# Designing a minibinder against a ribosomal-protein-alanine N-acetyltransferase

An isoleucine on a β-strand lies at the centre of this site, where a binder's helix and strand both meet it. The target is a ribosomal-protein-alanine N-acetyltransferase from Chloroflexota, and the binder has 64 residues.

Target sequence: MPKSKTICPFACRAMVPDDIEQANAIEKDAFPDLFPPTSFSKELKRDRATILVAEVNENATGWQELIPPRQDNISNSNLYRNGYTGYGKGQKFLTGLLMFWEMAGEAHIISVGVRRNFRRRGIGELLMLNCFSKCVQNSYSAISLEVRSSNRAAQELYLKHGFLVEGIRKAYYSDNREDALIMNARNILSRSHLQRMTDRKKTYTELHGQLTEIS

Starting binder: DRAERRREALAIFERFLRNYAAWRERKEGLTVTMLNSEPVRESPDFFEYAFRVGDEEQPVAIYL

Modelled complex:
Amino acid sequence: MPKSKTICPFACRAMVPDDIEQANAIEKDAFPDLFPPTSFSKELKRDRATILVAEVNENATGWQELIPPRQDNISNSNLYRNGYTGYGKGQKFLTGLLMFWEMAGEAHIISVGVRRNFRRRGIGELLMLNCFSKCVQNSYSAISLEVRSSNRAAQELYLKHGFLVEGIRKAYYSDNREDALIMNARNILSRSHLQRMTDRKKTYTELHGQLTEIS
Amino acid sequence: DRAERRREALAIFERFLRNYAAWRERKEGLTVTMLNSEPVRESPDFFEYAFRVGDEEQPVAIYL
């Protein structure tokens, strides 16, 4: 169990254009059958879209052991392409992303993707905590999403954050015709939800270390 | 054919509850109960059913 002085090895921030190549790689890894791929350049220009990324936190002890070495040499640049595209000199390594759109004072999560080799390390919850923080900051009243009926890990995460199943879309996912669950977190500006956020963040930092805020 | 669509929606709802109930009871000890086998609300786009998780009643809309 980490002590209060341990720093979380991941940090969340808004996406910037330099992140697009890594974001494409994360999406391809997390959703290999998605077609067409997301145009992150277009989404960054969309007024009502927000994209969060989770980066490896270089303030955490031992962060280099989480990722491959940076390539310093031009002859090795092709080694990036099959999993670490866009990770070069001066870049932080990105492990996941979350995108949501705002409509009529409510947010809809479009995607949550975490690199397969980085799953089960709290990155999905880190992204979710920051998503809620952004939505509360902007006074959005609710958050909605679709999730595969078979994805119990994601459903458990969403239930912990106040989402409930409110709908089912038959055969929504084109790859295997799997149903989608429609989940909503409502009244997210209420005192009870804000307390849930505080409790979830406390549990998160006890498990994963202190959060590093990035502007 | 609305009657066929209603039967299909009920089948989806029953499949959802079977799997969801087993999971929620195992994870949280909560009982999940079907409240009606007929829709509590309909539109051209969906059939809505009611179920209960623990003490809380919830609607769920089935979109075919």

All structures here are computed, and every gain, loss or tie is an estimate rather than a measurement.

The central isoleucine is the target's Ile168. The binder's fourth strand pairs with the backbone from Glu166 to Lys170, while its first helix covers Val165, Ile168 and Leu181 and reaches a target helix bearing Arg152, Gln155, Glu156 and Leu159. Each variant mutates the working design, meaning the best binder so far.

## A61I

Relative to the starting design, A61I leaves the predicted association about the same. The binder's Ala61, in the fourth strand, makes backbone hydrogen bonds with the target's Glu166 and Ile168. Isoleucine keeps them, and its branched side chain adds no contact, so the starting design stays.

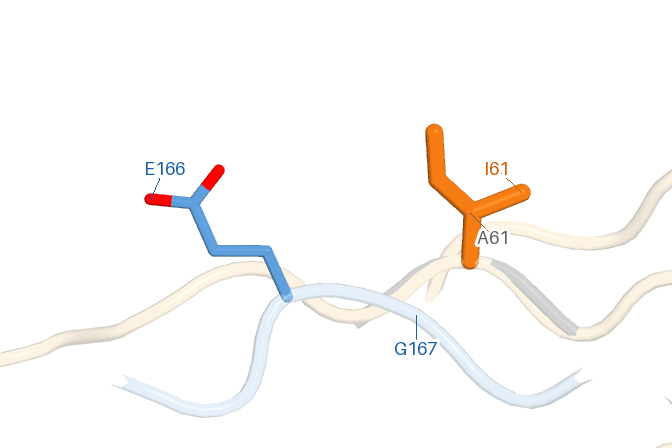
A61I beside the target's Glu166 and Gly167, with the old side chain gray, the new one orange and target residues blue. The close-ups each come from a single predicted structure, whose polar contacts are dashed; the text follows the consensus of the predictions, so the two can differ.

## E8L

Variant E8L brings a large loss of predicted affinity. Glu8, in the binder's first helix, packs against the target's Lys170 and forms a salt bridge with it. Leucine cannot pair with that charge, a plausible cause, although the variant yields no reliable bound structure to inspect.

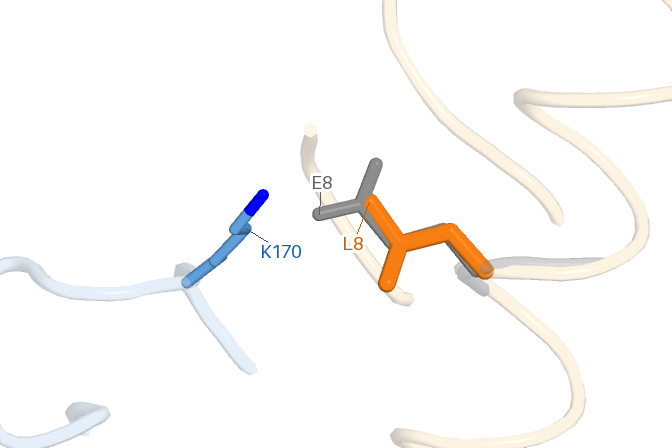
E8L laid onto the earlier design's pose, with the target's Lys170.

## A61K

A61K pushes predicted binding upward. Lysine makes the same backbone hydrogen bonds as alanine, so the contacts do not explain the gain. Its positive charge may suit the neighbourhood of the target's Glu166, though no salt bridge appears. Lys61 enters the working design.

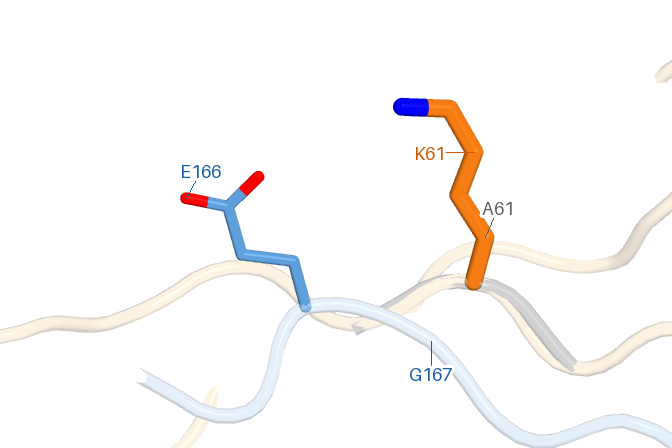
A61K with the target's Glu166 and Gly167.

## I62W

Compared with the working design, I62W greatly weakens the predicted association. Ile62, in the binder's pairing strand, packs against the target's Ile168. With tryptophan, the complex cannot be modelled with confidence. The broad indole ring may be too large for a space that suits a compact side chain.

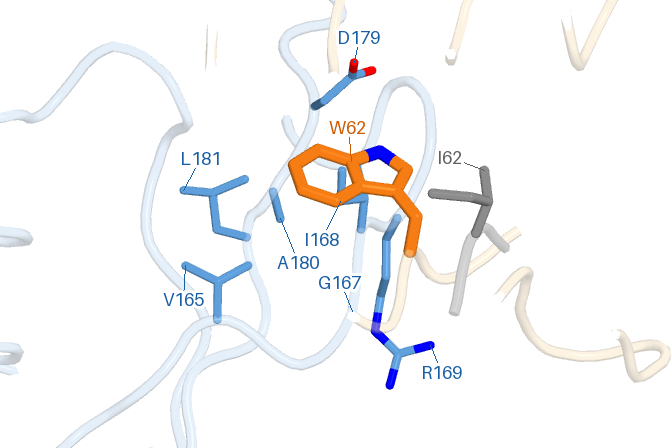
I62W laid onto the earlier design's pose, among target residues including Val165, Ile168 and Leu181.

## R24L

The R24L variant shows a steep drop in predicted affinity. The binder's Arg24, in the first helix, rests against the target's Leu159, whereas leucine only grazes it. A hydrophobic replacement sounds natural beside a leucine, but arginine's long chain and flat tip probably provide a better fit.

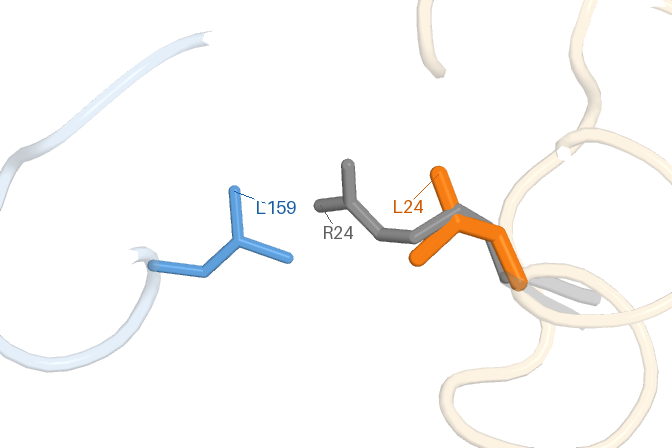
R24L with the target's Leu159.

## W23E

W23E drives predicted binding sharply downward. The binder's Trp23 lies across Arg152, Gln155, Glu156 and Leu159 on the target helix. Glutamate keeps only the packing with Arg152 and puts a negative charge close to Glu156. The binder's Asn19 also loses its backbone hydrogen bond with Arg152. Lost surface and charge repulsion probably both contribute.

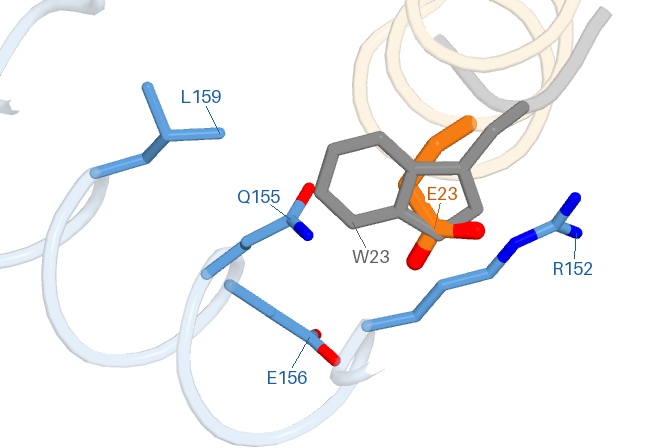
W23E with the target's Arg152, Gln155, Glu156 and Leu159.

## E8G, F16Y and F51I

Together, E8G, F16Y and F51I leave the predicted association far weaker than in the working design. Glycine removes the side chain that pairs with the target's Lys170. Tyrosine adds a hydroxyl to the binder's Phe16, which packs on the target's Val165, Ile168 and Leu181. Phe51, in the binder's third strand, only brushes Val165 to begin with. No dependable structure emerges, and this variant cannot apportion the loss among its mutations.

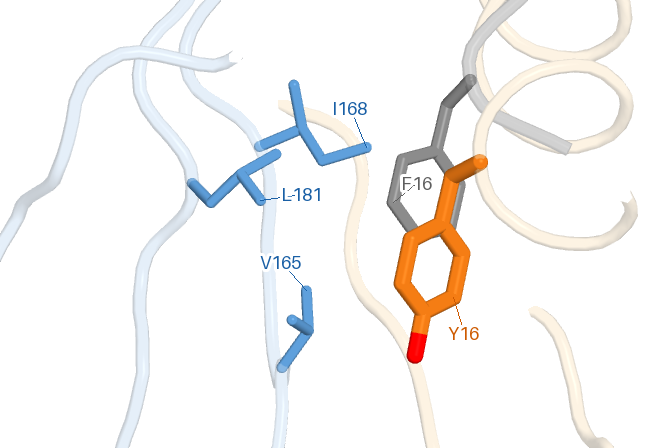
F16Y, one of this variant's mutations, with the target's Val165, Ile168 and Leu181.

## F16Y

F16Y alone gives a large loss of predicted affinity, again with an uncertain binding arrangement. Phenylalanine's partners on the target, Val165, Ile168 and Leu181, are all nonpolar. A hydroxyl there probably crowds the patch or gives up water without finding another hydrogen bond. This mutation could account for the previous result, though that does not make its companions harmless.

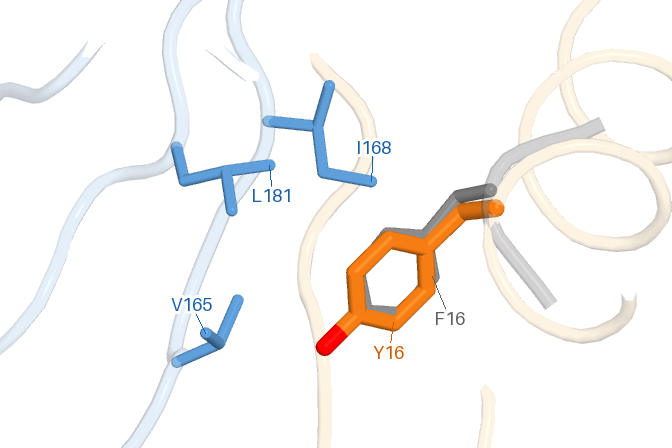
F16Y alone, with the target's Val165, Ile168 and Leu181.

## N19M

N19M moves predicted binding downward. Asn19, in the binder's first helix, has a backbone hydrogen bond with the target's Arg152, while methionine makes no lasting target contact. The binder's Arg26 also ends up near Arg152, bringing like charges together. That repulsion may contribute, so we cannot pin the loss on the missing hydrogen bond.

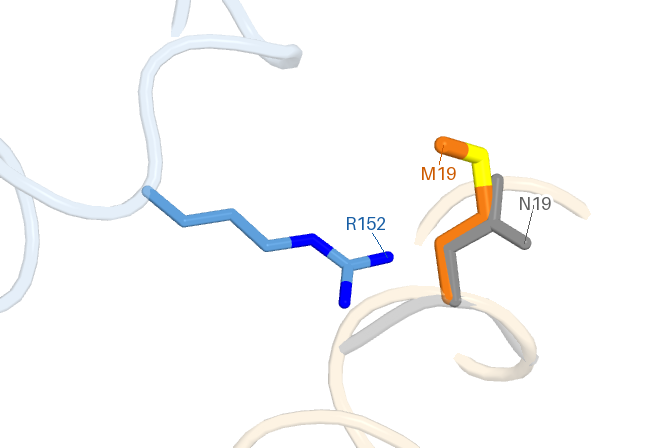
N19M with the target's Arg152.

## S43T

Relative to the working design, S43T strengthens the predicted association. Position 43 lies in the binder's second strand, and neither serine nor threonine steadily touches the target, so contacts offer no explanation. Threonine generally favors β-strands and might steady the binder's fold. Thr43 is carried forward.

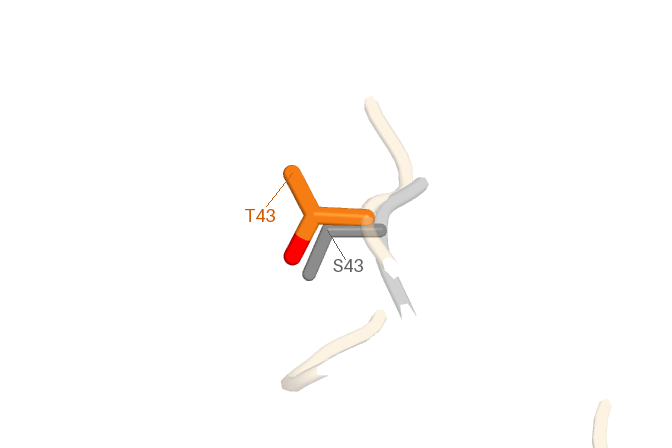
S43T, with no target residue close enough to be drawn.

## P59R

Variant P59R yields a gain in predicted affinity. At this position in the binder's fourth strand, proline and arginine alike make only glancing contact with the target's Val165 and Glu166. Replacing proline restores a backbone NH and may regularize the strand, or the positive charge may complement Glu166 from a distance. The contacts establish neither idea. Arg59 joins the working design.

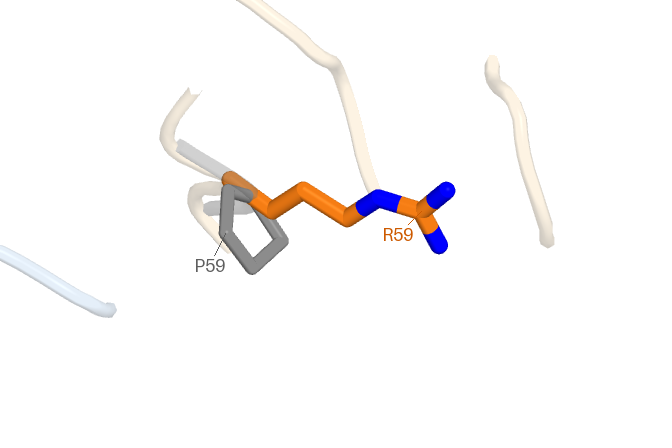
P59R, with no target residue near enough to be shown.

## I12Y

I12Y sends predicted binding steeply downward. Ile12, in the binder's first helix, packs on the target's Ile168 and Lys170. Tyrosine keeps Lys170 and reaches Asp179, but loses Ile168. We can infer that a ring lying against charged residues is a poor exchange for close aliphatic packing at the centre of the site.

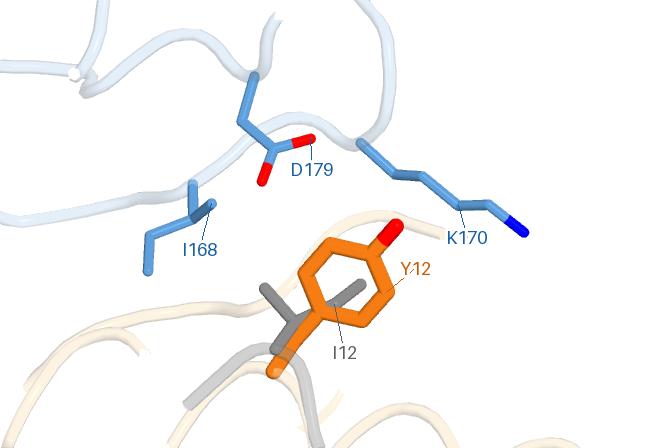
I12Y with the target's Ile168, Lys170 and Asp179.

## K61M

Against the working design, K61M weakens the predicted association, so Lys61 stays. The backbone hydrogen bonds to the target's Glu166 and Ile168 are unchanged. Methionine is long and flexible like lysine, but neutral. Since neutral isoleucine also brings no gain over alanine, charge is the likeliest source of lysine's advantage.

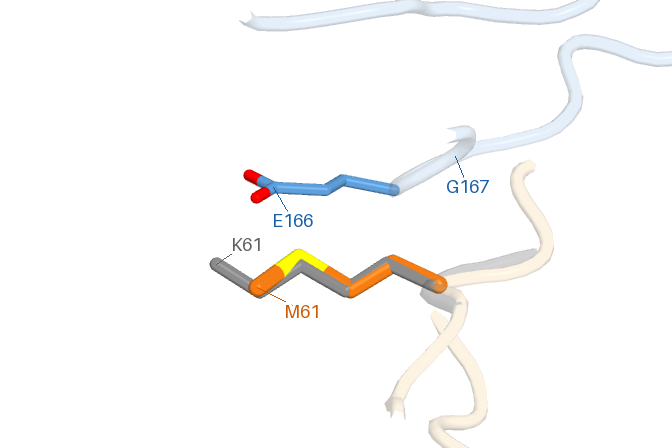
K61M with the target's Glu166 and Gly167.

## E8L with Thr43, Arg59 and Lys61

In this newer background, E8L produces a large loss of predicted affinity. This time there is a structure to read: leucine still packs against the target's Lys170, but the salt bridge is gone. The result suggests that position 8 needs its negative charge as well as the contact.

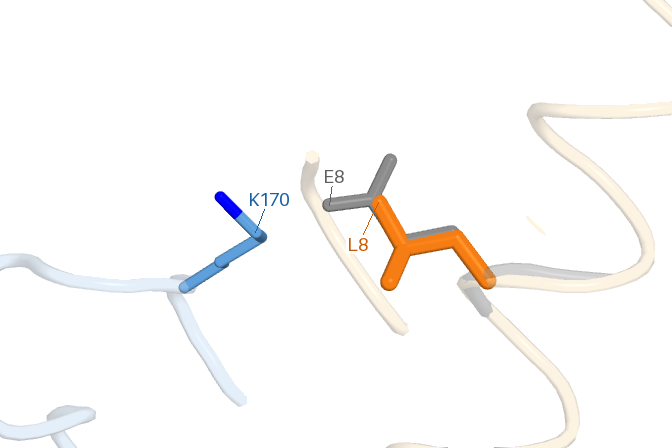
E8L in the newer background, with the target's Lys170.

## R24K

R24K pushes predicted binding far downward. Lysine preserves the charge but has no stable contact with the target's Leu159. The binder's Trp23 gains a hydrogen bond to Glu156, yet its Phe16 loses Leu181, its Tyr20 loses Val165, and its Asn19 loses the bond with Arg152. Taken with R24L, this suggests that arginine's particular shape helps seat the whole helix.

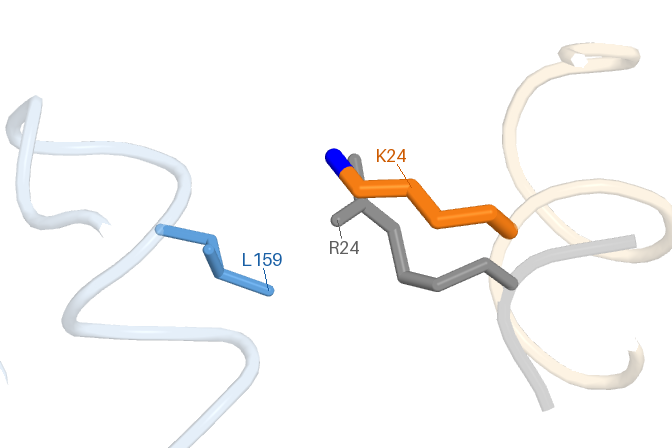
R24K with the target's Leu159.

## R5K, N19P and D45E

In combination, R5K, N19P and D45E strengthen the predicted association, and all are kept. The binder's positions 5, in the first helix, and 45, in a loop, retain their charges and have no steady target contact before or after. Pro19 gives up the hydrogen bond with the target's Arg152 and only skims that residue, so the bond appears dispensable here. Proline usually disrupts a helix, and the contacts do not explain this gain. No single mutation can take the credit.

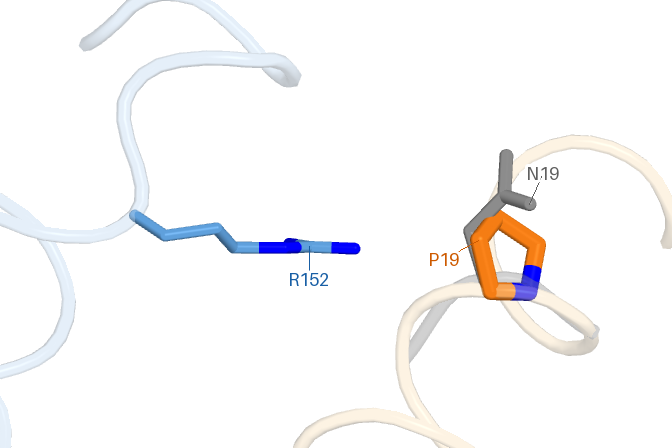
N19P, one of this variant's mutations, with the target's Arg152.

## The resulting design

The best design overall carries R5K, N19P, S43T, D45E, P59R and A61K. It is predicted to bind far better than the starting design, with a confidently modelled interface.

Final binder: DRAEKRREALAIFERFLRPYAAWRERKEGLTVTMLNSEPVRETPEFFEYAFRVGDEEQRVKIYL

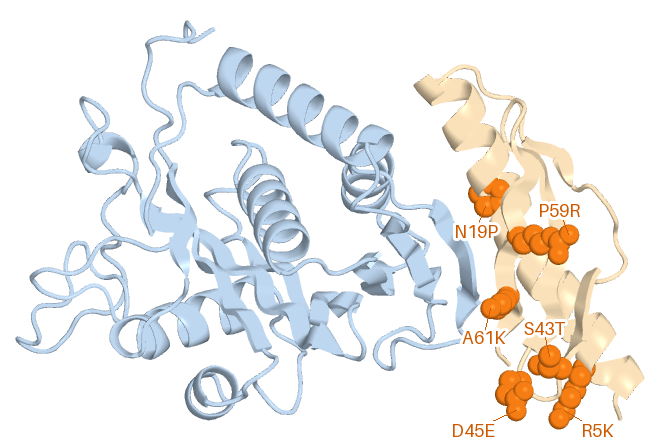
The final complex, with the target pale blue, the binder pale orange and side chains that differ from the start as orange spheres.

## What this target wants from a binder

The predictions favor a binder strand whose positions 61 and 63 make backbone hydrogen bonds along the target's Glu166, Ile168 and Lys170. Around the target's Ile168, they favor compact aliphatic side chains at binder positions 12 and 62 and a nonpolar phenylalanine at 16. Against the target helix, they favor the broad ring of Trp23 and the shape of Arg24. The target's Lys170 is best matched by an acidic residue at binder position 8.

The binder's Arg15 and Lys27 form salt bridges with the target's Asp179 and Glu156, and its Tyr20, Gln58, Val60 and Tyr63 add packing, but none of these is tested by mutation.

The predicted gains come from positions with little or no side-chain contact, including basic residues at 59 and 61 and threonine at 43. The changes to avoid are bulky aromatics at 12 or 62, a hydroxyl on the ring at 16, methionine at 19, an acid at 23, loss of the charge at 8, and leucine or even lysine at 24.